# Fitting a nanobody to a response regulator's helix and loops

The surface this nanobody covered was mostly one helical stretch, where charged and aromatic side chains sit close together, plus the loops beside it. It belongs to a response regulator receiver domain-containing protein from Bacillales. Every structure and outcome here was predicted by computer, and none came from an assay.

Target sequence: MIVEDDRKIAGYLYDFIEKYGYDVLTVDNFENLMDSFRAFRPDLVLLDINLPSFDGFYWCRQIRLESICPVIFISARTGEMDQVMALENGGDDFITKPFHPDVVMAKIRSQVRRAYGEYAVAHQERILQEEGTA

Starting nanobody: QVQLAETGGGLVQPGGARTLSCAASESLLGNYALGWYRQAPGKPRELVAEIFRAGWAYYGDSLKGRFTISRDNAANTVNLQMNNLAPEDTALYYCNADYFTGFDSVDYWGQGTQVTVSS

Numbering runs sequentially along each chain, without an antibody scheme. A script chose the mutations, and each trial was built on and compared with the best design so far, called the reference.

## Trial 1: Y58T and F100Y

The binder's Y58, in CDR2, lay against target R7, while F100, in CDR3, touched target K8, I9 and Y12. Here Y58T and F100Y lowered predicted binding.

The variant had no reliable pose to inspect. Threonine may have been too short to reach R7, or tyrosine's hydroxyl unwelcome near the hydrophobic I9. Both were dropped.

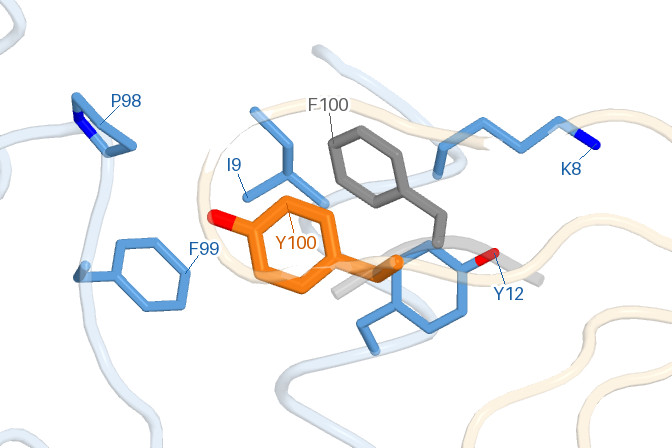
F100Y near target K8, I9 and Y12, with the old side chain gray, the new one orange and target residues blue. Each close-up shows one of several predicted models, with close polar atoms joined by dashes; some don't hold up in repeat predictions, and the text doesn't count them.

## Trial 2: R53P and W56L

In CDR2, R53 made backbone-mediated hydrogen bonds with target D15, and W56 spread across target A10, G11, Y14 and T26. With R53P and W56L, the binder was predicted to bind more avidly.

P53 rested on D15 without those hydrogen bonds, and L56 touched only Y14, so the contacts did not explain the gain. Proline may have stiffened the loop, but neither mutation was tested alone. This became the reference.

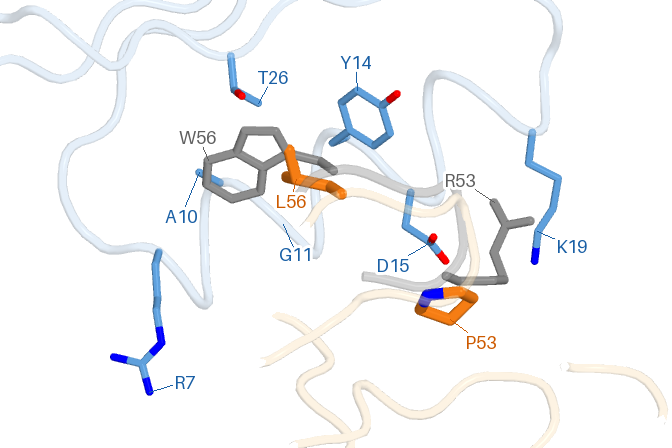
W56L and R53P with target A10, G11, Y14, D15 and T26.

## Trial 3: A54T and Y58R

CDR2's A54 nestled against target Y14 and D15, hydrogen-bonding to D15 through its backbone, and Y58 still met target R7. Modelling A54T with Y58R suggested much poorer binding.

No convincing complex emerged. Threonine may have crowded the helix, and arginine would have put a positive charge beside R7. The reference stood.

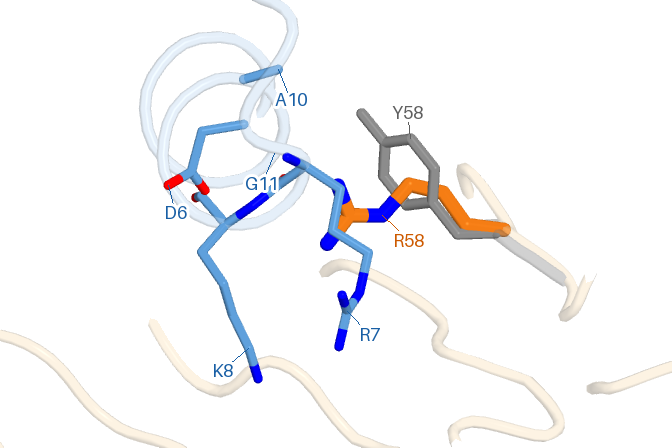
Y58R near target R7, K8 and A10, with the variant laid onto the earlier design's pose.

## Trial 4: L56K and D98L

The binder's L56 touched target Y14, and D98, in CDR3, formed a salt bridge with target K8. Here L56K and D98L sharply lowered predicted binding.

The model could not place the variant with confidence. The pair put a charge at a hydrophobic contact and a hydrophobic group beside a charge, and either could have been costly. Neither was kept.

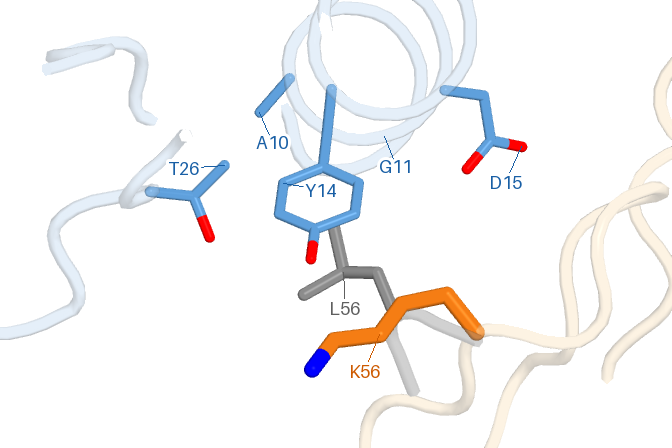
L56K near target Y14, D15 and T26.

## Trial 5: S105D

S105, in CDR3, had no consistent contact with the target. With S105D, the binder was expected to bind less avidly.

Its pose was uncertain, leaving no contacts to explain the loss. One possibility was too much negative charge in a loop that already held D98. The reference was unchanged.

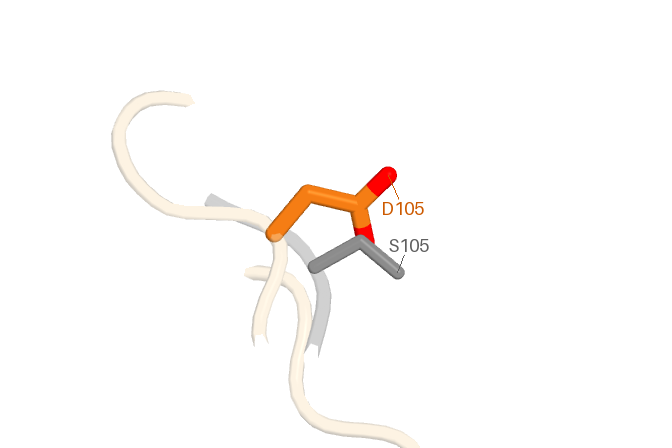
S105D, with no target residue close enough to be drawn.

## Trial 6: F52S and T101S

CDR2's F52 lay over target K8 and G11, and CDR3's T101 made a backbone hydrogen bond to target Y12. The prediction for F52S with T101S suggested far poorer binding.

No dependable pose was found. Glycine leaves a shallow spot on a helix that a ring can cover, and serine probably left it bare, though T101S may also have contributed. Both were discarded.

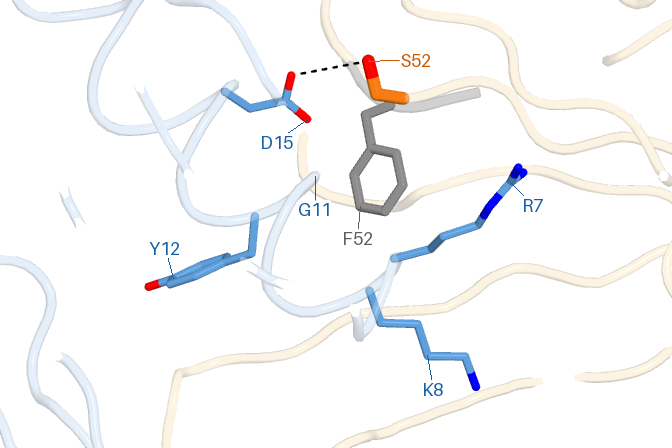
F52S near target K8, G11 and Y12.

## Trial 7: A54N

The binder's A54 sat close against target Y14 and D15, with its backbone bonded to D15. Here A54N alone lowered predicted binding by a wide margin.

The model settled on no clear arrangement. Asparagine was plausibly too large for a spot where the backbone approached the helix so closely, as threonine may have been. Alanine stayed.

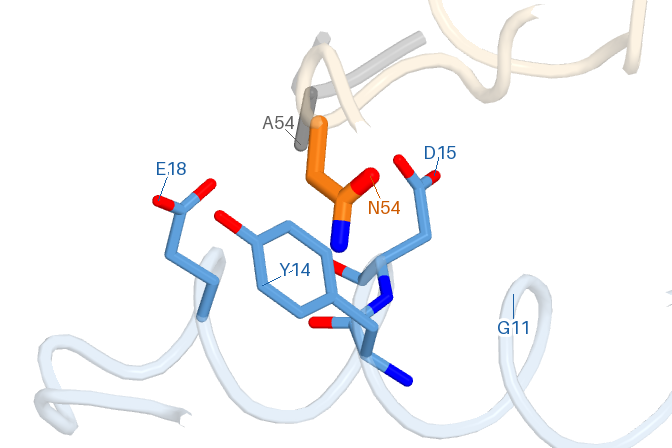
A54N near target Y14, D15 and E18, with the variant laid onto the earlier design's pose.

## Trial 8: D98N and S105D

In CDR3, D98 still held its salt bridge to target K8, and S105 had no steady partner. With D98N and S105D, the binder was predicted to bind far more avidly.

N98 only grazed K8, while D105 moved against it and formed a salt bridge. The binder's E50 lost its own bridge to K8. Since S105D alone had fared worse, its value depended on D98N, which was never tried alone. Relocating the loop's negative charge apparently suited K8 better than adding more. The pair entered the reference.

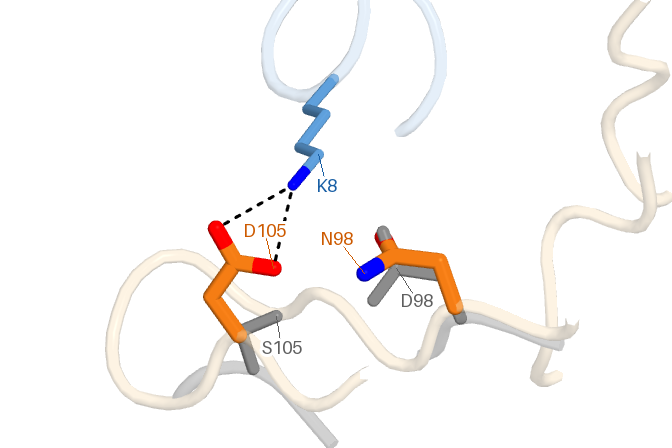
D98N and S105D with target K8.

## Trial 9: P53R and F103L

The binder's P53 rested on target D15, and F103, in CDR3, on target P98 and F99. Modelling P53R with F103L suggested roughly unchanged binding.

R53 regained its hydrogen bonds with D15, while the smaller L103 reached P98 but not F99. Either both positions were tolerant or a gain offset a loss. The reference kept P53 and F103.

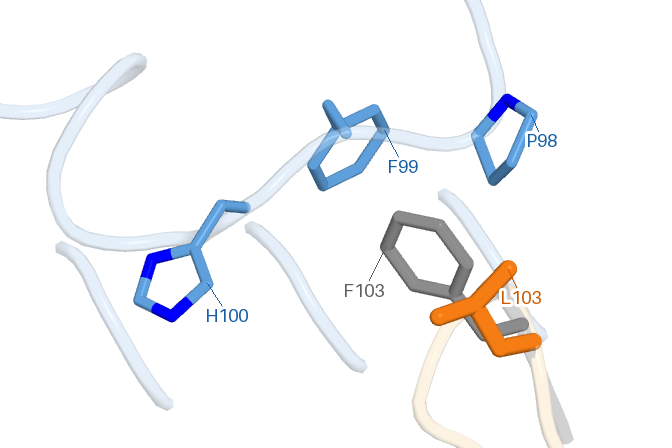
F103L near target P98, F99 and H100.

## Trial 10: F103P

The binder's F103 lay against P98 and F99 in a target loop. Here F103P greatly lowered predicted binding.

P103 merely brushed P98. Leucine had been tolerated alongside P53R, so the ring itself was probably not essential. More likely, proline offered too little reach or bent CDR3 unfavorably. It was not kept.

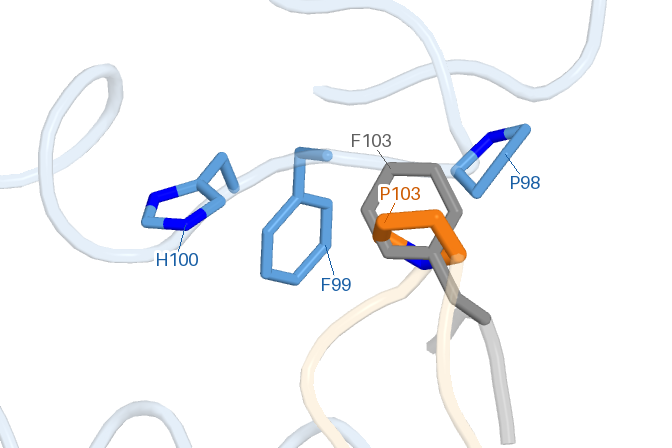
F103P near target P98, F99 and H100.

## Trial 11: G102F

CDR3's G102 made only glancing contact with target Y12 and P98. With G102F, the binder was expected to bind more avidly.

The new ring settled among target I9, Y12, K97, P98 and F99, while the binder's F103 gave up its contact with F99. Phenylalanine seemed to fill a largely hydrophobic hollow between helix and loop that glycine had left empty. This became the reference.

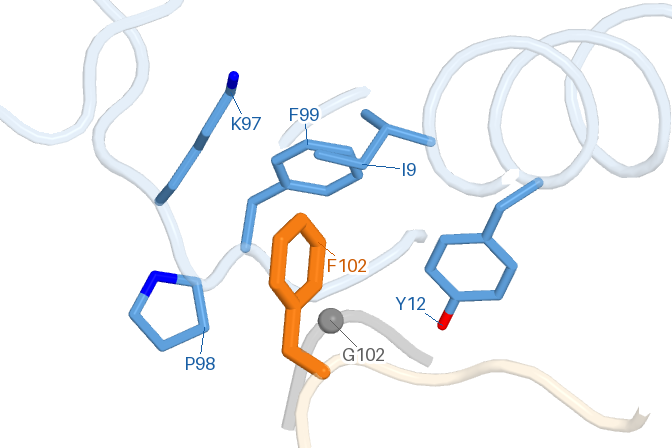
G102F with target I9, Y12, K97, P98 and F99.

## Trial 12: L56I and F102L

By now the binder's L56 touched target Y14 and T26, and F102 occupied the hollow beside target Y12 and F99. The calculation for L56I with F102L suggested much poorer binding.

No trustworthy pose resulted. Both mutations preserved hydrophobicity, so shape probably mattered: leucine lacks a flat ring, and isoleucine branches closer to the backbone. Their effects could not be separated, and both were dropped.

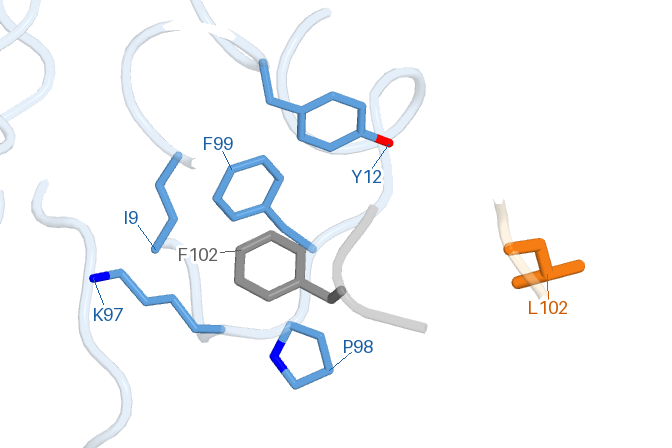
F102L near target I9, Y12, K97, P98 and F99, with the variant laid onto the earlier design's pose.

## Trial 13: F52E and A54V

The binder's F52 covered target G11, and A54 touched target Y14, D15 and E18, keeping its backbone bond to D15. Here F52E and A54V steeply lowered predicted binding.

The binder's placement was unresolved. Glutamate would cover G11 poorly and add negative charge near D15, while valine again enlarged position 54. The reference remained.

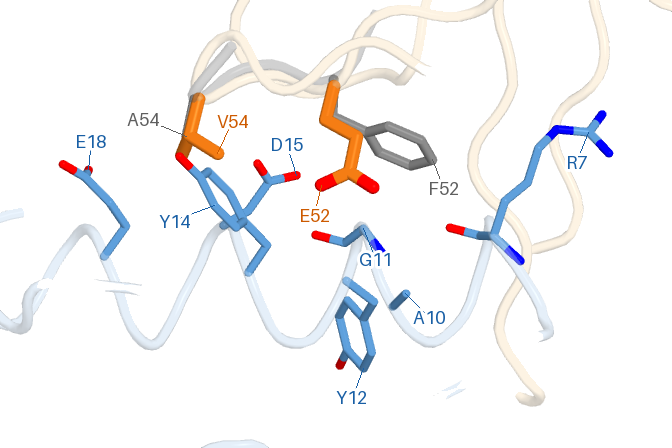
F52E and A54V near target G11, Y14, D15 and E18, with the variant laid onto the earlier design's pose.

## Trial 14: Y58H and D105N

The binder's Y58 leaned on target R7, and D105 paired with target K8. With Y58H and D105N, the binder was predicted to bind far less avidly.

The modelled complex was too uncertain to read. Asparagine cannot form a salt bridge, and histidine offers arginine a smaller ring, so either could have weakened the fit. Neither was carried forward.

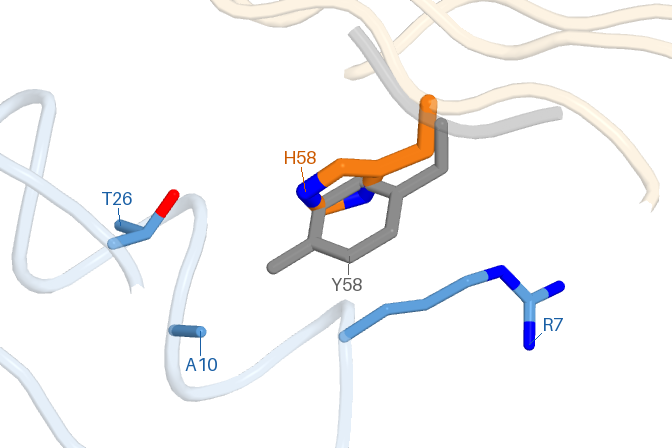
Y58H near target R7, A10 and T26.

## Trial 15: L56F and Y58L

In CDR2, L56 met target Y14 and T26, and Y58 met target R7. Modelling L56F with Y58L suggested far poorer binding.

Again no pose was convincing. Leucine removed the aromatic face beside R7, a plausible cost. Bulk alone was a weaker explanation at 56, since the starting design had accommodated tryptophan. The reference held.

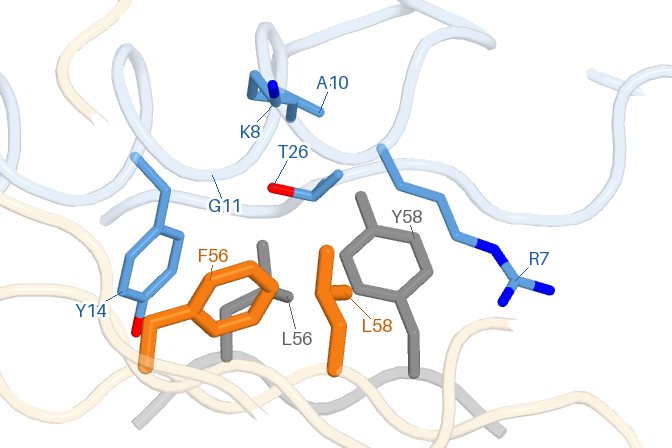
L56F and Y58L near target R7, Y14 and T26.

## What this target wants from a binder

The best design came from trial 11 and carried R53P, W56L, D98N, G102F and S105D. Its predicted binding was far better than the start's, with moderate confidence in the interface.

Final nanobody: QVQLAETGGGLVQPGGARTLSCAASESLLGNYALGWYRQAPGKPRELVAEIFPAGLAYYGDSLKGRFTISRDNAANTVNLQMNNLAPEDTALYYCNANYFTFFDDVDYWGQGTQVTVSS

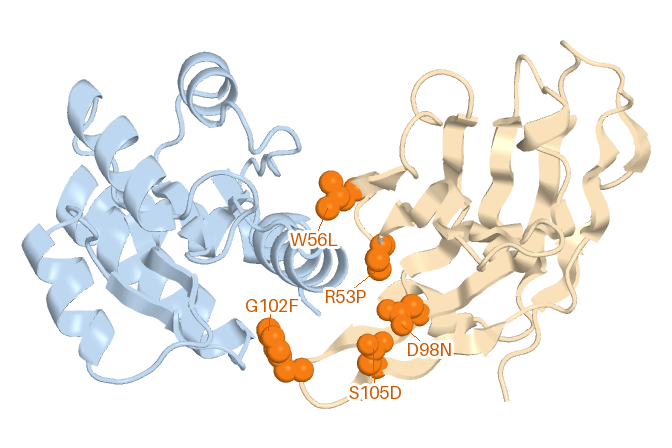
The final complex, with the target pale blue, the binder pale orange and side chains that differ from the start as orange spheres.

The predictions favored aromatic side chains in CDR3: F102 in the hollow between the target's helix and its K97 to F99 loop, and F100 against target K8, I9 and Y12. For target K8, they favored an acid at binder position 105 together with a neutral asparagine at 98.

Along the helix, the preferred CDR2 had F52 over target G11, a small A54 against Y14, D15 and E18, and L56 on Y14 and T26. Position 53 appeared to accept proline or arginine. Target R7 was surrounded by the binder's Y37, L47, E50 and Y58, and framework K64 formed a salt bridge with target D28.

The clearest things to avoid, each predicted to hurt alone, were asparagine at 54, proline at 103, and aspartate at 105 while D98 remained. Every replacement of F52 or Y58 also fared worse, but always alongside another mutation, so the case for keeping those rings was suggestive rather than settled.